Reading a helix-and-loop surface: a minibinder against a response regulator

The site we wanted to cover posed a mixed chemical problem. Much of it was greasy: F47, L48, M51 and I55 on the target's helices, with V63 and V64 on nearby strands. But charged and polar groups sat among them, K34, Q52, E54, T58 and S59, and loops carrying A36, A37, G61, F62, G66 and P67 closed the edges. A binder had to bury the greasy part without leaving the polar groups poorly matched.

The target was a response regulator from Bradyrhizobium, one of a family of bacterial signalling proteins; the sequence may be a single domain of it. Everything here, structures and outcomes alike, was computed from models, not measured, so take each binding effect as a prediction.

Target sequence: MTNPHSAGYFALPSEPDRNSPPRDEAATRRMEDKQAAPRVLVVEDDFLIAMQTEIALTSAGFVVIGPATTAEEAVALAGEAQPALAVMDIRLASTRDGIDAARELYQDFDIRCIFATAHDDVHTRGRAEPYAPLGWLPKPYTMASLVAVVAEALAQLRRP

The binder was an 86-residue helical minibinder, and our first baseline.

Starting binder: MTAEEFKKKLEEKYKKAEEKLEKAKENPDEIEEVKEAFKEFMAFMRKYARESADDPEGKDEEMQKYKAEYMERFLELLSELEELAQ

The two are predicted to dock like this:
Amino acid sequence: MTNPHSAGYFALPSEPDRNSPPRDEAATRRMEDKQAAPRVLVVEDDFLIAMQTEIALTSAGFVVIGPATTAEEAVALAGEAQPALAVMDIRLASTRDGIDAARELYQDFDIRCIFATAHDDVHTRGRAEPYAPLGWLPKPYTMASLVAVVAEALAQLRRP
Amino acid sequence: MTAEEFKKKLEEKYKKAEEKLEKAKENPDEIEEVKEAFKEFMAFMRKYARESADDPEGKDEEMQKYKAEYMERFLELLSELEELAQ
């Protein structure tokens, strides 16, 4: 019986090269995942809610754009930063509401929204449907549920 | 920036926010200064998040640990501000 471990007879060149990704490819994939950290626009005019939302999303590894407090600011930031999606409070303290902003985000930039809304806001839901909502956050919601809905929406966007 | 420098800046901005909040508990007219200090803390965090996303070396485990630690502490400050504003 010959010495199989010493001979390296397990076809070293043909198997390792073809069956294993190089370390450089794995490191590159991790770098690309980090460099592609999703950018999320937050549109919310209540200071405490906006801060809580930003903290939750940042802690979950997202890059927060904004927070924007008006529809006009949201549209400007969306065009500038091209977020993957927006978390949009429907009620804003401006003449244009969050659905007005969502229309422009969708029509001008192909950016879709997750809407924060009161539970009984059925008419407003109907107004939003033409702009392909990614999801809904009925009030009251927790920051954990907000993060989960954002994560699910991003996964939905990445599906071919 | 180094993890030590990052922690020092976090502590500095956290302490400013904490001090402003404590003063506003006695004088509610100062709530807007608290909000300003809170915005400054989060602006620093946003800058770090963007720089980490663009820089593979920004996954420094010590800096991530400090980020998580100070975010948790900052959430407690925000909860105190929420109670004050009621």
């Amino acid at each position: 019986m010959t010495n199989p471990h010493s001979a390296g007879y397990f076809a070293l060149p043909s198997e390792p090269d073809r069956n294993s990704p190089p370390r450089d490819e794995a490191a590159t994939r991790r770098m690309e995942d980090k460099q592609a950290a999703p950018r999320v626009l937050v549109v919310e005019d209540d200071f405490l809610i906006a801060m809580q939302t930003e903290i939750a999303l940042t802690s979950a590894g997202f890059v927060v754009i904004g927070p924007a407090t008006t529809a006009e600011e949201a549209v400007a930031l969306a065009g500038e930063a091209q977020p993957a999606l927006a978390v949009m409070d429907i009620r804003l303290a401006s003449t244009r509401d969050g659905i007005d902003a969502a229309r422009e985000l969708y029509q001008d930039f192909d950016i879709r929204c997750i809407f924060a809304t009161a539970h009984d806001d059925v008419h407003t839901r109907g107004r939003a449907e033409p702009y392909a909502p990614l999801g809904w956050l009925p009030k009251p919601y927790t920051m954990a549920s907000l993060v989960a809905v954002v994560a699910e929406a991003l996964a939905q966007l990445r599906r071919p | 920036m180094t993890a030590e420098e990052f922690k020092k800046k976090l502590e500095e901005k956290y302490k400013k926010a904490e001090e402003k909040l404590e003063k506003a508990k006695e004088n509610p007219d100062e709530i807007e200064e608290v909000k300003e200090a809170f915005k400054e803390f989060m602006a620093f965090m946003r800058k770090y998040a963007r720089e980490s996303a663009d820089d593979p070396e920004g996954k420094d485990e010590e800096m991530q640990k400090y980020k998580a630690e100070y975010m948790e502490r900052f959430l407690e400050l925000l909860s105190e501000l929420e109670e004050l504003a009621q």

Two of its helices did the work. On helix 2, K35 and K39 lay against target F47, M42 sat among M51, E54 and I55, and R46 formed a salt bridge with E54. On helix 3, M71, F74, L75, L78 and L81 covered the greasy stretch from T58 back to L48, and E82 hydrogen-bonded to Q52. From the loop between them, K59 rested on K34.

The first mutant combined D60→G, in the loop, with Q64→D, at the start of helix 3. Neither original residue had a steady contact with the target. The pair was predicted to diminish binding. The new residues touched nothing steadily either, but binder M71 lost its contact with T58 and E82 its hydrogen bond to Q52. The effect was perhaps indirect, and the baseline stayed.

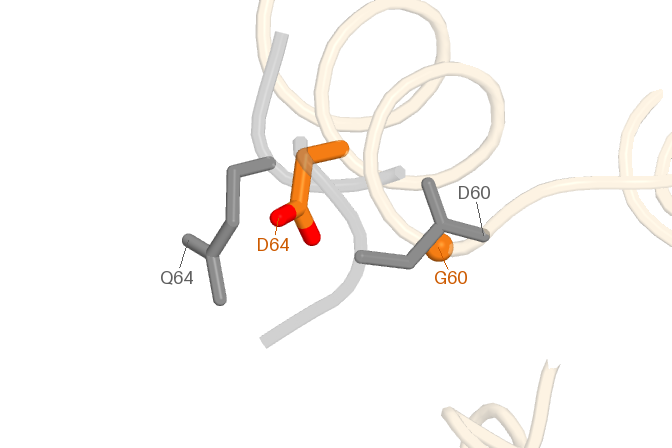
Close-up of D60→G and Q64→D, old side chains in gray and new ones in orange; no target residue is close enough to be drawn. Dashes in these pictures mark polar contacts in a single prediction; the text goes by what most predictions agree on, which may be fewer bonds.

Next came D55→E, in the loop, with L78→K and L81→N on helix 3. D55 had no steady partner, L78 lay against M51 and Q52, and L81 covered L48. This mutant was predicted to be severely harmful, and the model could no longer place the binder with confidence. A likely reason is that a charged and a polar side chain had replaced two greasy ones facing a greasy surface. The baseline was unchanged.

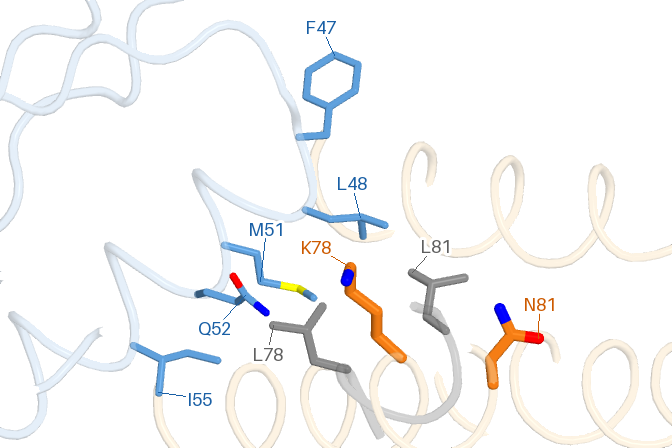
Close-up of L78→K and L81→N, with target residues F47, L48, M51, Q52 and I55.

On helix 2 we then had F38→Y and D54→F. F38 made only light contact with F47 and M51, and D54 had no steady contact. Together they were predicted to diminish binding greatly. Y38 made a firmer contact with M51, yet the whole pose shifted and R46 lost its packing against E54. Better contact at one residue evidently did not make up for that shift, and the mutant was dropped.

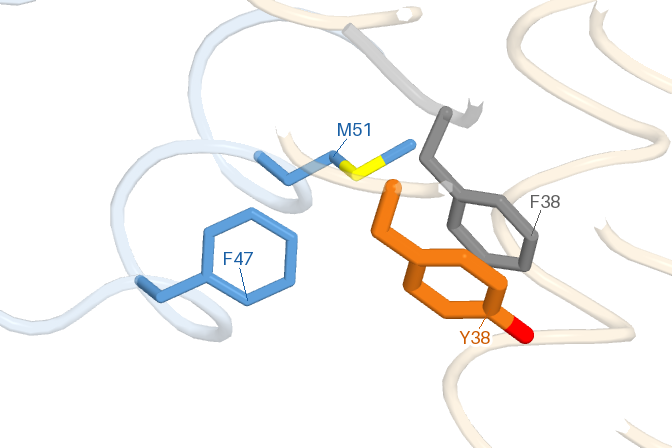
Close-up of F38→Y, with target residues F47 and M51.

F38→Y returned, now with K35→E and S52→R, all on helix 2. K35 had been lying along F47, F38 grazed F47 and M51, and S52 touched nothing steadily. The prediction was again strongly harmful, with no trustworthy placement of the binder. One possible factor is that K35→E reversed a charge on a face that also meets the target's acidic E54. The three mutations were not separated, and the baseline stood.

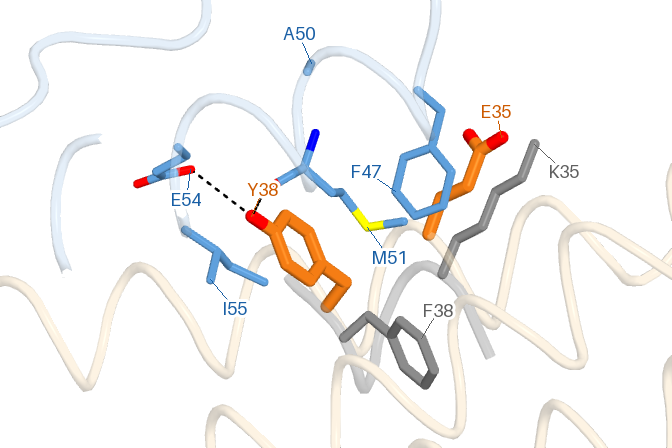
Close-up of F38→Y and K35→E, with target residues F47, A50, M51, E54 and I55.

The following mutant joined P56→H, in the loop, to F74→W on helix 3. P56 brushed target M31 and Q35, while F74 was seated on M51 and I55. Binding was predicted to diminish. Neither new residue held a steady contact, though F38 settled more firmly on F47 and M51. Tryptophan is larger than phenylalanine, and it may simply not have fitted the space. We kept the baseline.

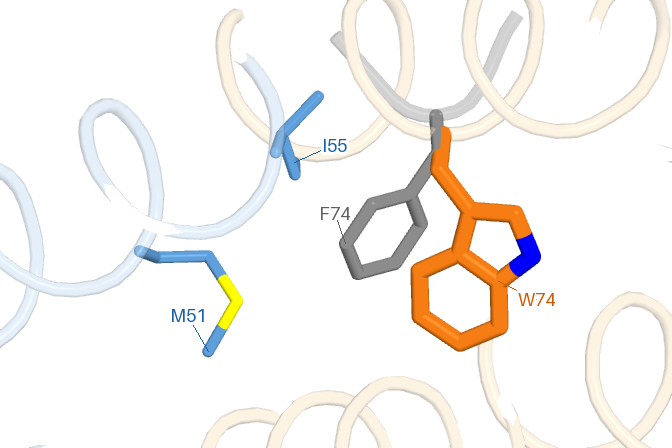
Close-up of F74→W, with target residues M51 and I55.

K35→Y came with A53→H, both on helix 2. K35 rested on F47; A53 lightly touched K34, Q35, A37 and V63. This pair was predicted to be harmful. Y35 still covered F47, so the aromatic swap kept its partner, but H53 had no steady contact and M71 lost T58. The bulk of histidine in place of a small alanine could be the problem, though the pair leaves that open. The baseline held.

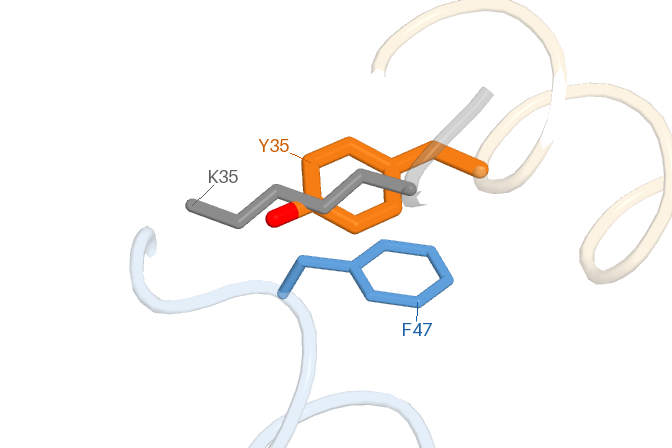
Close-up of K35→Y, with target residue F47.

M42→Q was paired with S52→T, again on helix 2. M42 was in contact with M51, E54 and I55; S52 had no steady contact. The pair was predicted to be severely harmful, and the modelled pose was not reliable enough to read contacts from. Glutamine is close to methionine in size but polar, which probably suited the greasy M51 and I55 poorly. The baseline remained.

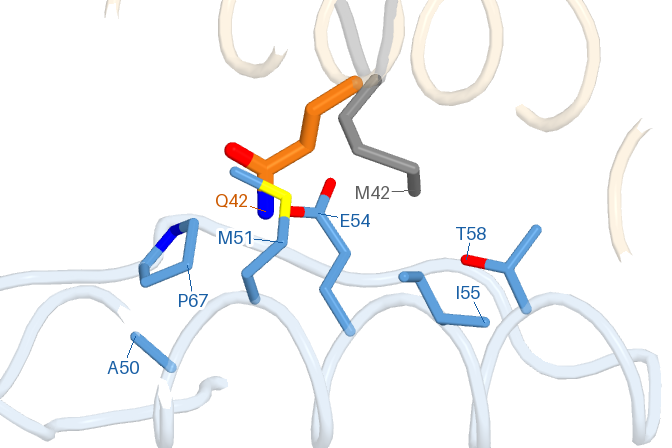
Close-up of M42→Q, laid onto the earlier design's pose, with target residues A50, M51, E54, I55, T58 and P67.

Then three mutations near the helix 2 end of the loop: A53→T, G58→Y and K59→W. A53 skimmed K34, Q35, A37 and V63, G58 had no steady partner, and K59 lay on K34. The set was predicted to diminish binding. T53 kept only a faint touch on V63, and neither new aromatic residue found a steady contact. The added bulk seems to have bought nothing at the interface, so the baseline carried on.

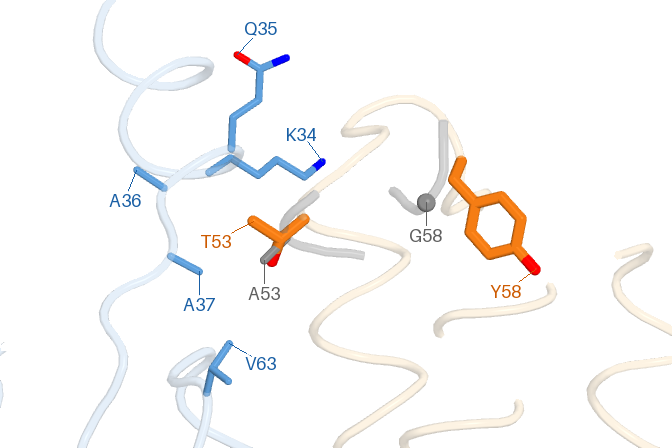
Close-up of A53→T and G58→Y, with target residues K34, Q35, A36, A37 and V63.

M42→L was a gentler change, greasy for greasy, made alongside P56→I in the loop. M42 touched M51, E54 and I55, and P56 grazed M31 and Q35. The pair was nevertheless predicted to be strongly harmful. L42 met the same three target residues, but R46 lost its packing on E54 and F74 its contact with M51. Leucine's different shape may have disturbed these neighbors, but P56→I cannot be excluded. The baseline stayed.

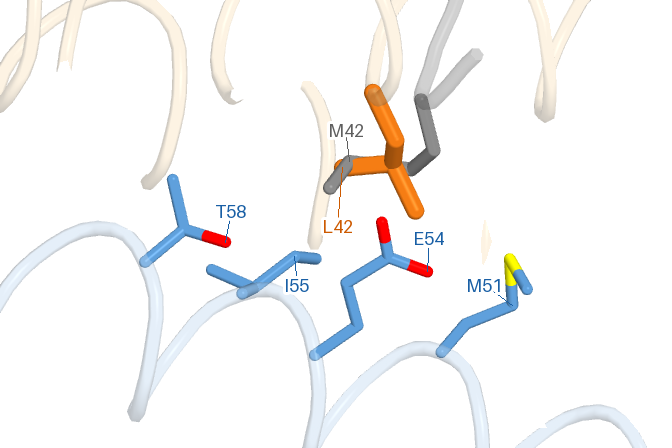
Close-up of M42→L, with target residues M51, E54, I55 and T58.

The same helix 2 position then received a positive charge, M42→K, with D55→Q in the loop. M42's partners were M51, E54 and I55, and D55 had none that were steady. You might guess that a lysine near E54 would help. Instead the pair was predicted to diminish binding greatly, and the pose was too uncertain to interpret. The cost of putting a charge beside M51 and I55 may have outweighed any attraction to E54. The baseline was kept.

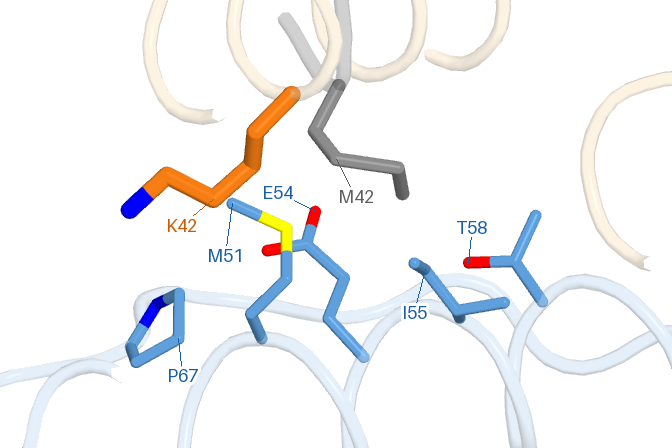
Close-up of M42→K, with target residues M51, E54, I55, T58 and P67.

Next, P56→E in the loop and L81→F on helix 3. P56 brushed M31 and Q35; L81 covered L48. This mutant was predicted to be harmful. Yet F81 reached both F47 and L48, and F38 gained a firmer contact with F47. E56 had no steady contact. The contacts that were gained do not explain the result, and the baseline did not change.

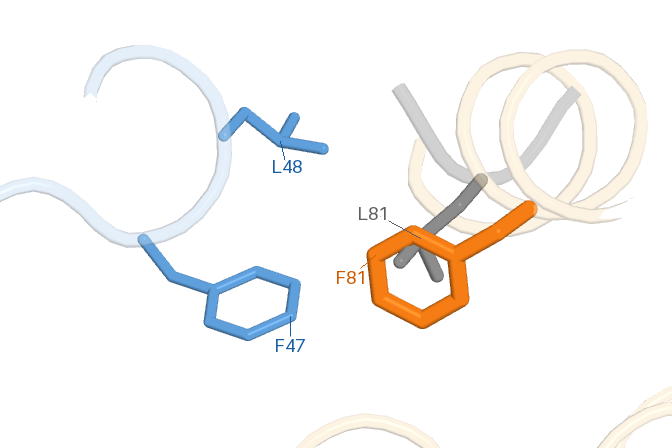
Close-up of L81→F, with target residues F47 and L48.

F38→I and K39→Y were neighbors on helix 2. F38 made light contact with F47 and M51, and K39 lay against F47. Together they were predicted to diminish binding. I38 sat firmly on F47 and M51, and Y39 stayed on F47, but F74, across on helix 3, lost both M51 and I55. The likely lesson is that local gains were paid for elsewhere. We went on from the same baseline.

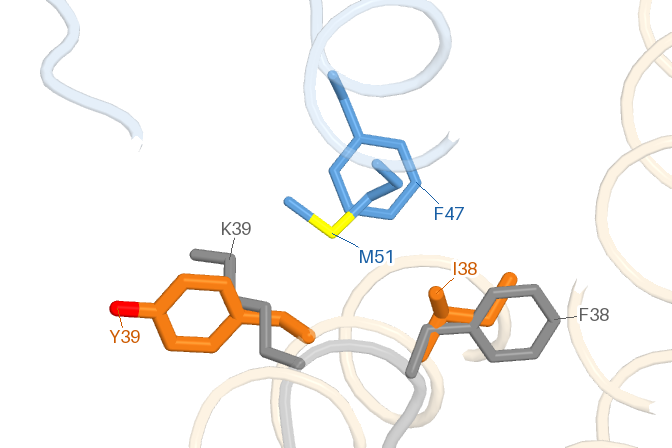
Close-up of F38→I and K39→Y, with target residues F47 and M51.

Helix 3 then took L78→D with E82→A. L78 covered M51 and Q52, while E82 packed on L48 and hydrogen-bonded to Q52. The pair was predicted to be severely harmful, leaving no dependable pose. The acidic side chain at 78, facing the greasy M51, is a plausible cause, but this mutant alone could not clear E82→A. The baseline stood.

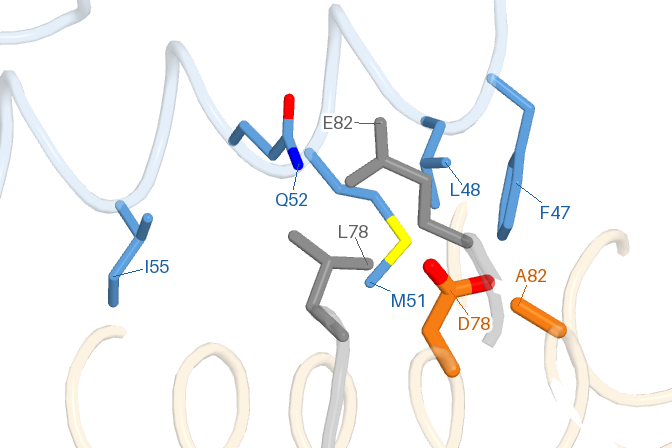
Close-up of L78→D and E82→A, with target residues F47, L48, M51, Q52 and I55.

E82→A came back with R50→I on helix 2 and Q64→D on helix 3. R50 lightly touched V63 and V64, Q64 had no steady contact, and E82 had its packing on L48 and its hydrogen bond to Q52. This mutant was predicted to boost binding greatly, and all three mutations passed into the baseline. Oddly, the visible contacts shrank: I50 only grazed V63, A82 only grazed L48, and R46 lost its packing on E54. The contacts do not explain the gain, and no single mutation can claim it.

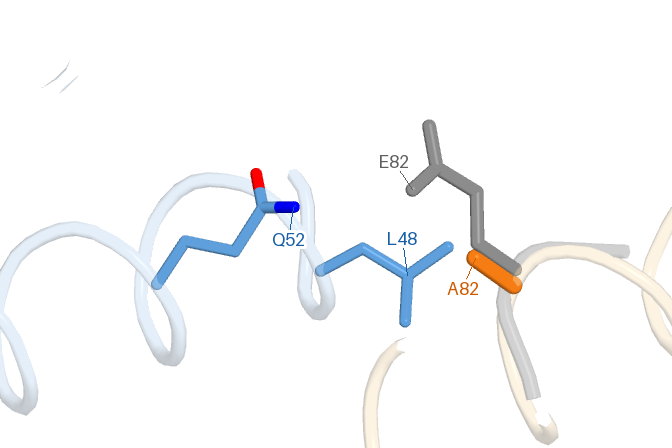
Close-up of E82→A, with target residues L48 and Q52.

On that new baseline we had A49→M on helix 2 and L75→H on helix 3. A49 barely touched V63, and L75 rested on I55. The pair was predicted to be helpful, and both mutations were carried forward. M49 now reached T58 and G61, H75 kept I55, K67 made a hydrogen bond to the backbone of T58, and L78 added I55. A longer, greasy side chain at 49 probably filled space that alanine had left, though the share due to each mutation is unknown.

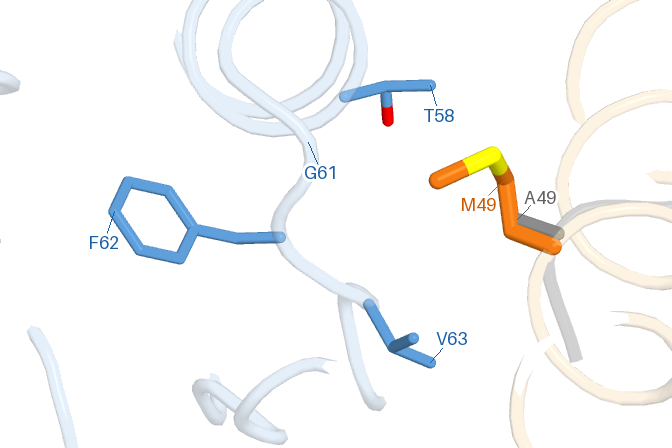
Close-up of A49→M, with target residues T58, G61, F62 and V63.

Three mutations followed: R46→N and I50→L on helix 2, and M71→H on helix 3. R46 held its salt bridge with E54 and a hydrogen bond to the backbone of G66; I50 grazed V63; M71 lay on I55 and T58. The prediction was strongly harmful, despite a list of new contacts. N46 hydrogen-bonded to E54 and the backbone of V64, L50 packed on V63, and H71 hydrogen-bonded to T58, S59 and the backbone of I55. K67, however, lost its bond to T58. Asparagine carries no charge, so the salt bridge was gone, which may have mattered most. The baseline was retained.

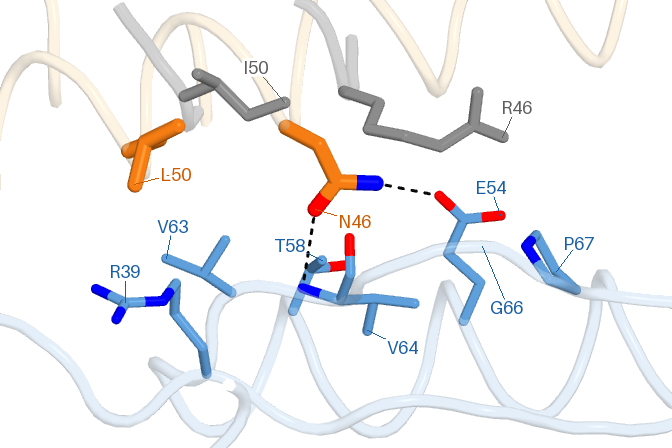
Close-up of R46→N and I50→L, with target residues R39, E54, T58, V63, V64, G66 and P67.

Then F38→S and I50→A on helix 2, with L78→M on helix 3. F38 and I50 made only light contacts, with F47 and M51 and with V63 respectively, while L78 covered M51, Q52 and I55. This set was predicted to be harmless, leaving binding about the same, and it was not adopted. S38 and A50 kept those light touches, and M78 held M51 and I55. Trading one greasy side chain for another at 78 plausibly preserved what counted there.

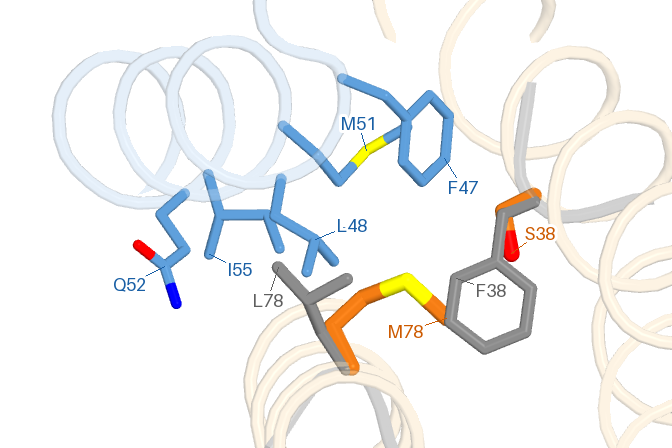
Close-up of L78→M and F38→S, with target residues F47, L48, M51, Q52 and I55.

M42→F was tested with A53→P and D54→S, all on helix 2. M42 now touched M51 and E54, A53 lay on A36, and D54 had no steady contact. Binding was predicted to diminish greatly. F42 met M51, E54 and I55, but P53 lost A36, K67 lost its hydrogen bond to T58, and M71 lost T58. Proline fits poorly within a helix, so A53→P is a reasonable suspect, though not a proven one. The baseline stayed as it was.

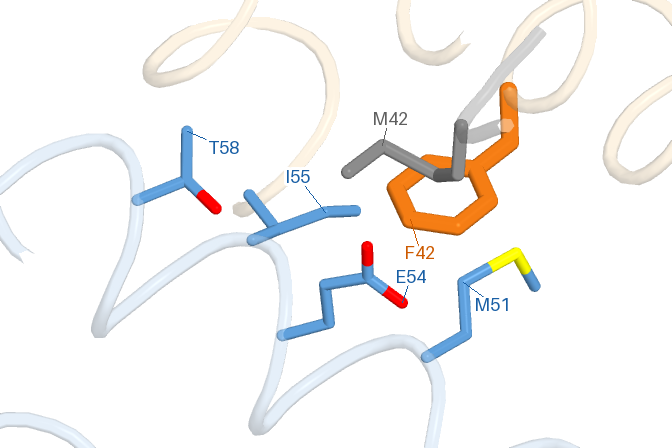
Close-up of M42→F, with target residues M51, E54, I55 and T58.

That left the baseline with R50→I, Q64→D, E82→A, A49→M and L75→H as the best design overall, predicted to bind far better than the start.

Final binder: MTAEEFKKKLEEKYKKAEEKLEKAKENPDEIEEVKEAFKEFMAFMRKYMIESADDPEGKDEEMDKYKAEYMERFHELLSELAELAQ

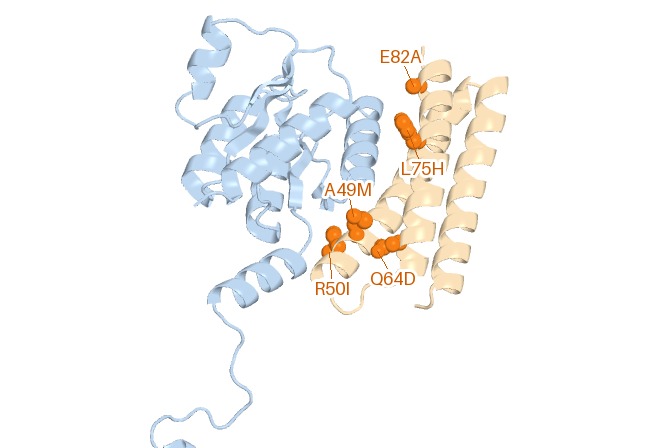
The whole final complex, target in pale blue and binder in pale orange, with the side chains that differ from the start shown as orange spheres.

So what does this target seem to want? The predictions favor a greasy strip on helix 3, with F74, L78 and L81 lying over L48, M51 and I55. At 78, lysine and aspartate came with severe losses, while methionine was tolerated. At 81, asparagine came with a severe loss and phenylalanine with a smaller one, so leucine is the safer choice. Position 75 accepted histidine, in a pair that helped.

On helix 2, they favor keeping M42: glutamine, lysine, leucine and phenylalanine all appeared in strongly harmful mutants, even when the contacts survived, though always with companions. They favor an arginine at 46, where it can pair with E54 and reach the backbone of G66, and a longer greasy residue at 49, near T58 and G61. A lysine at 35 looks better than glutamate or tyrosine, and a small alanine at 53 better than histidine, threonine or proline, again with the doubt that comes from combined mutations.

What to avoid, then, is charge or polarity set against M51 and its greasy neighbors, and bulk forced in beside the loop at A36 and A37. And be wary of counting contacts: several mutants gained them and were still predicted to bind worse, while the largest predicted gain came with fewer.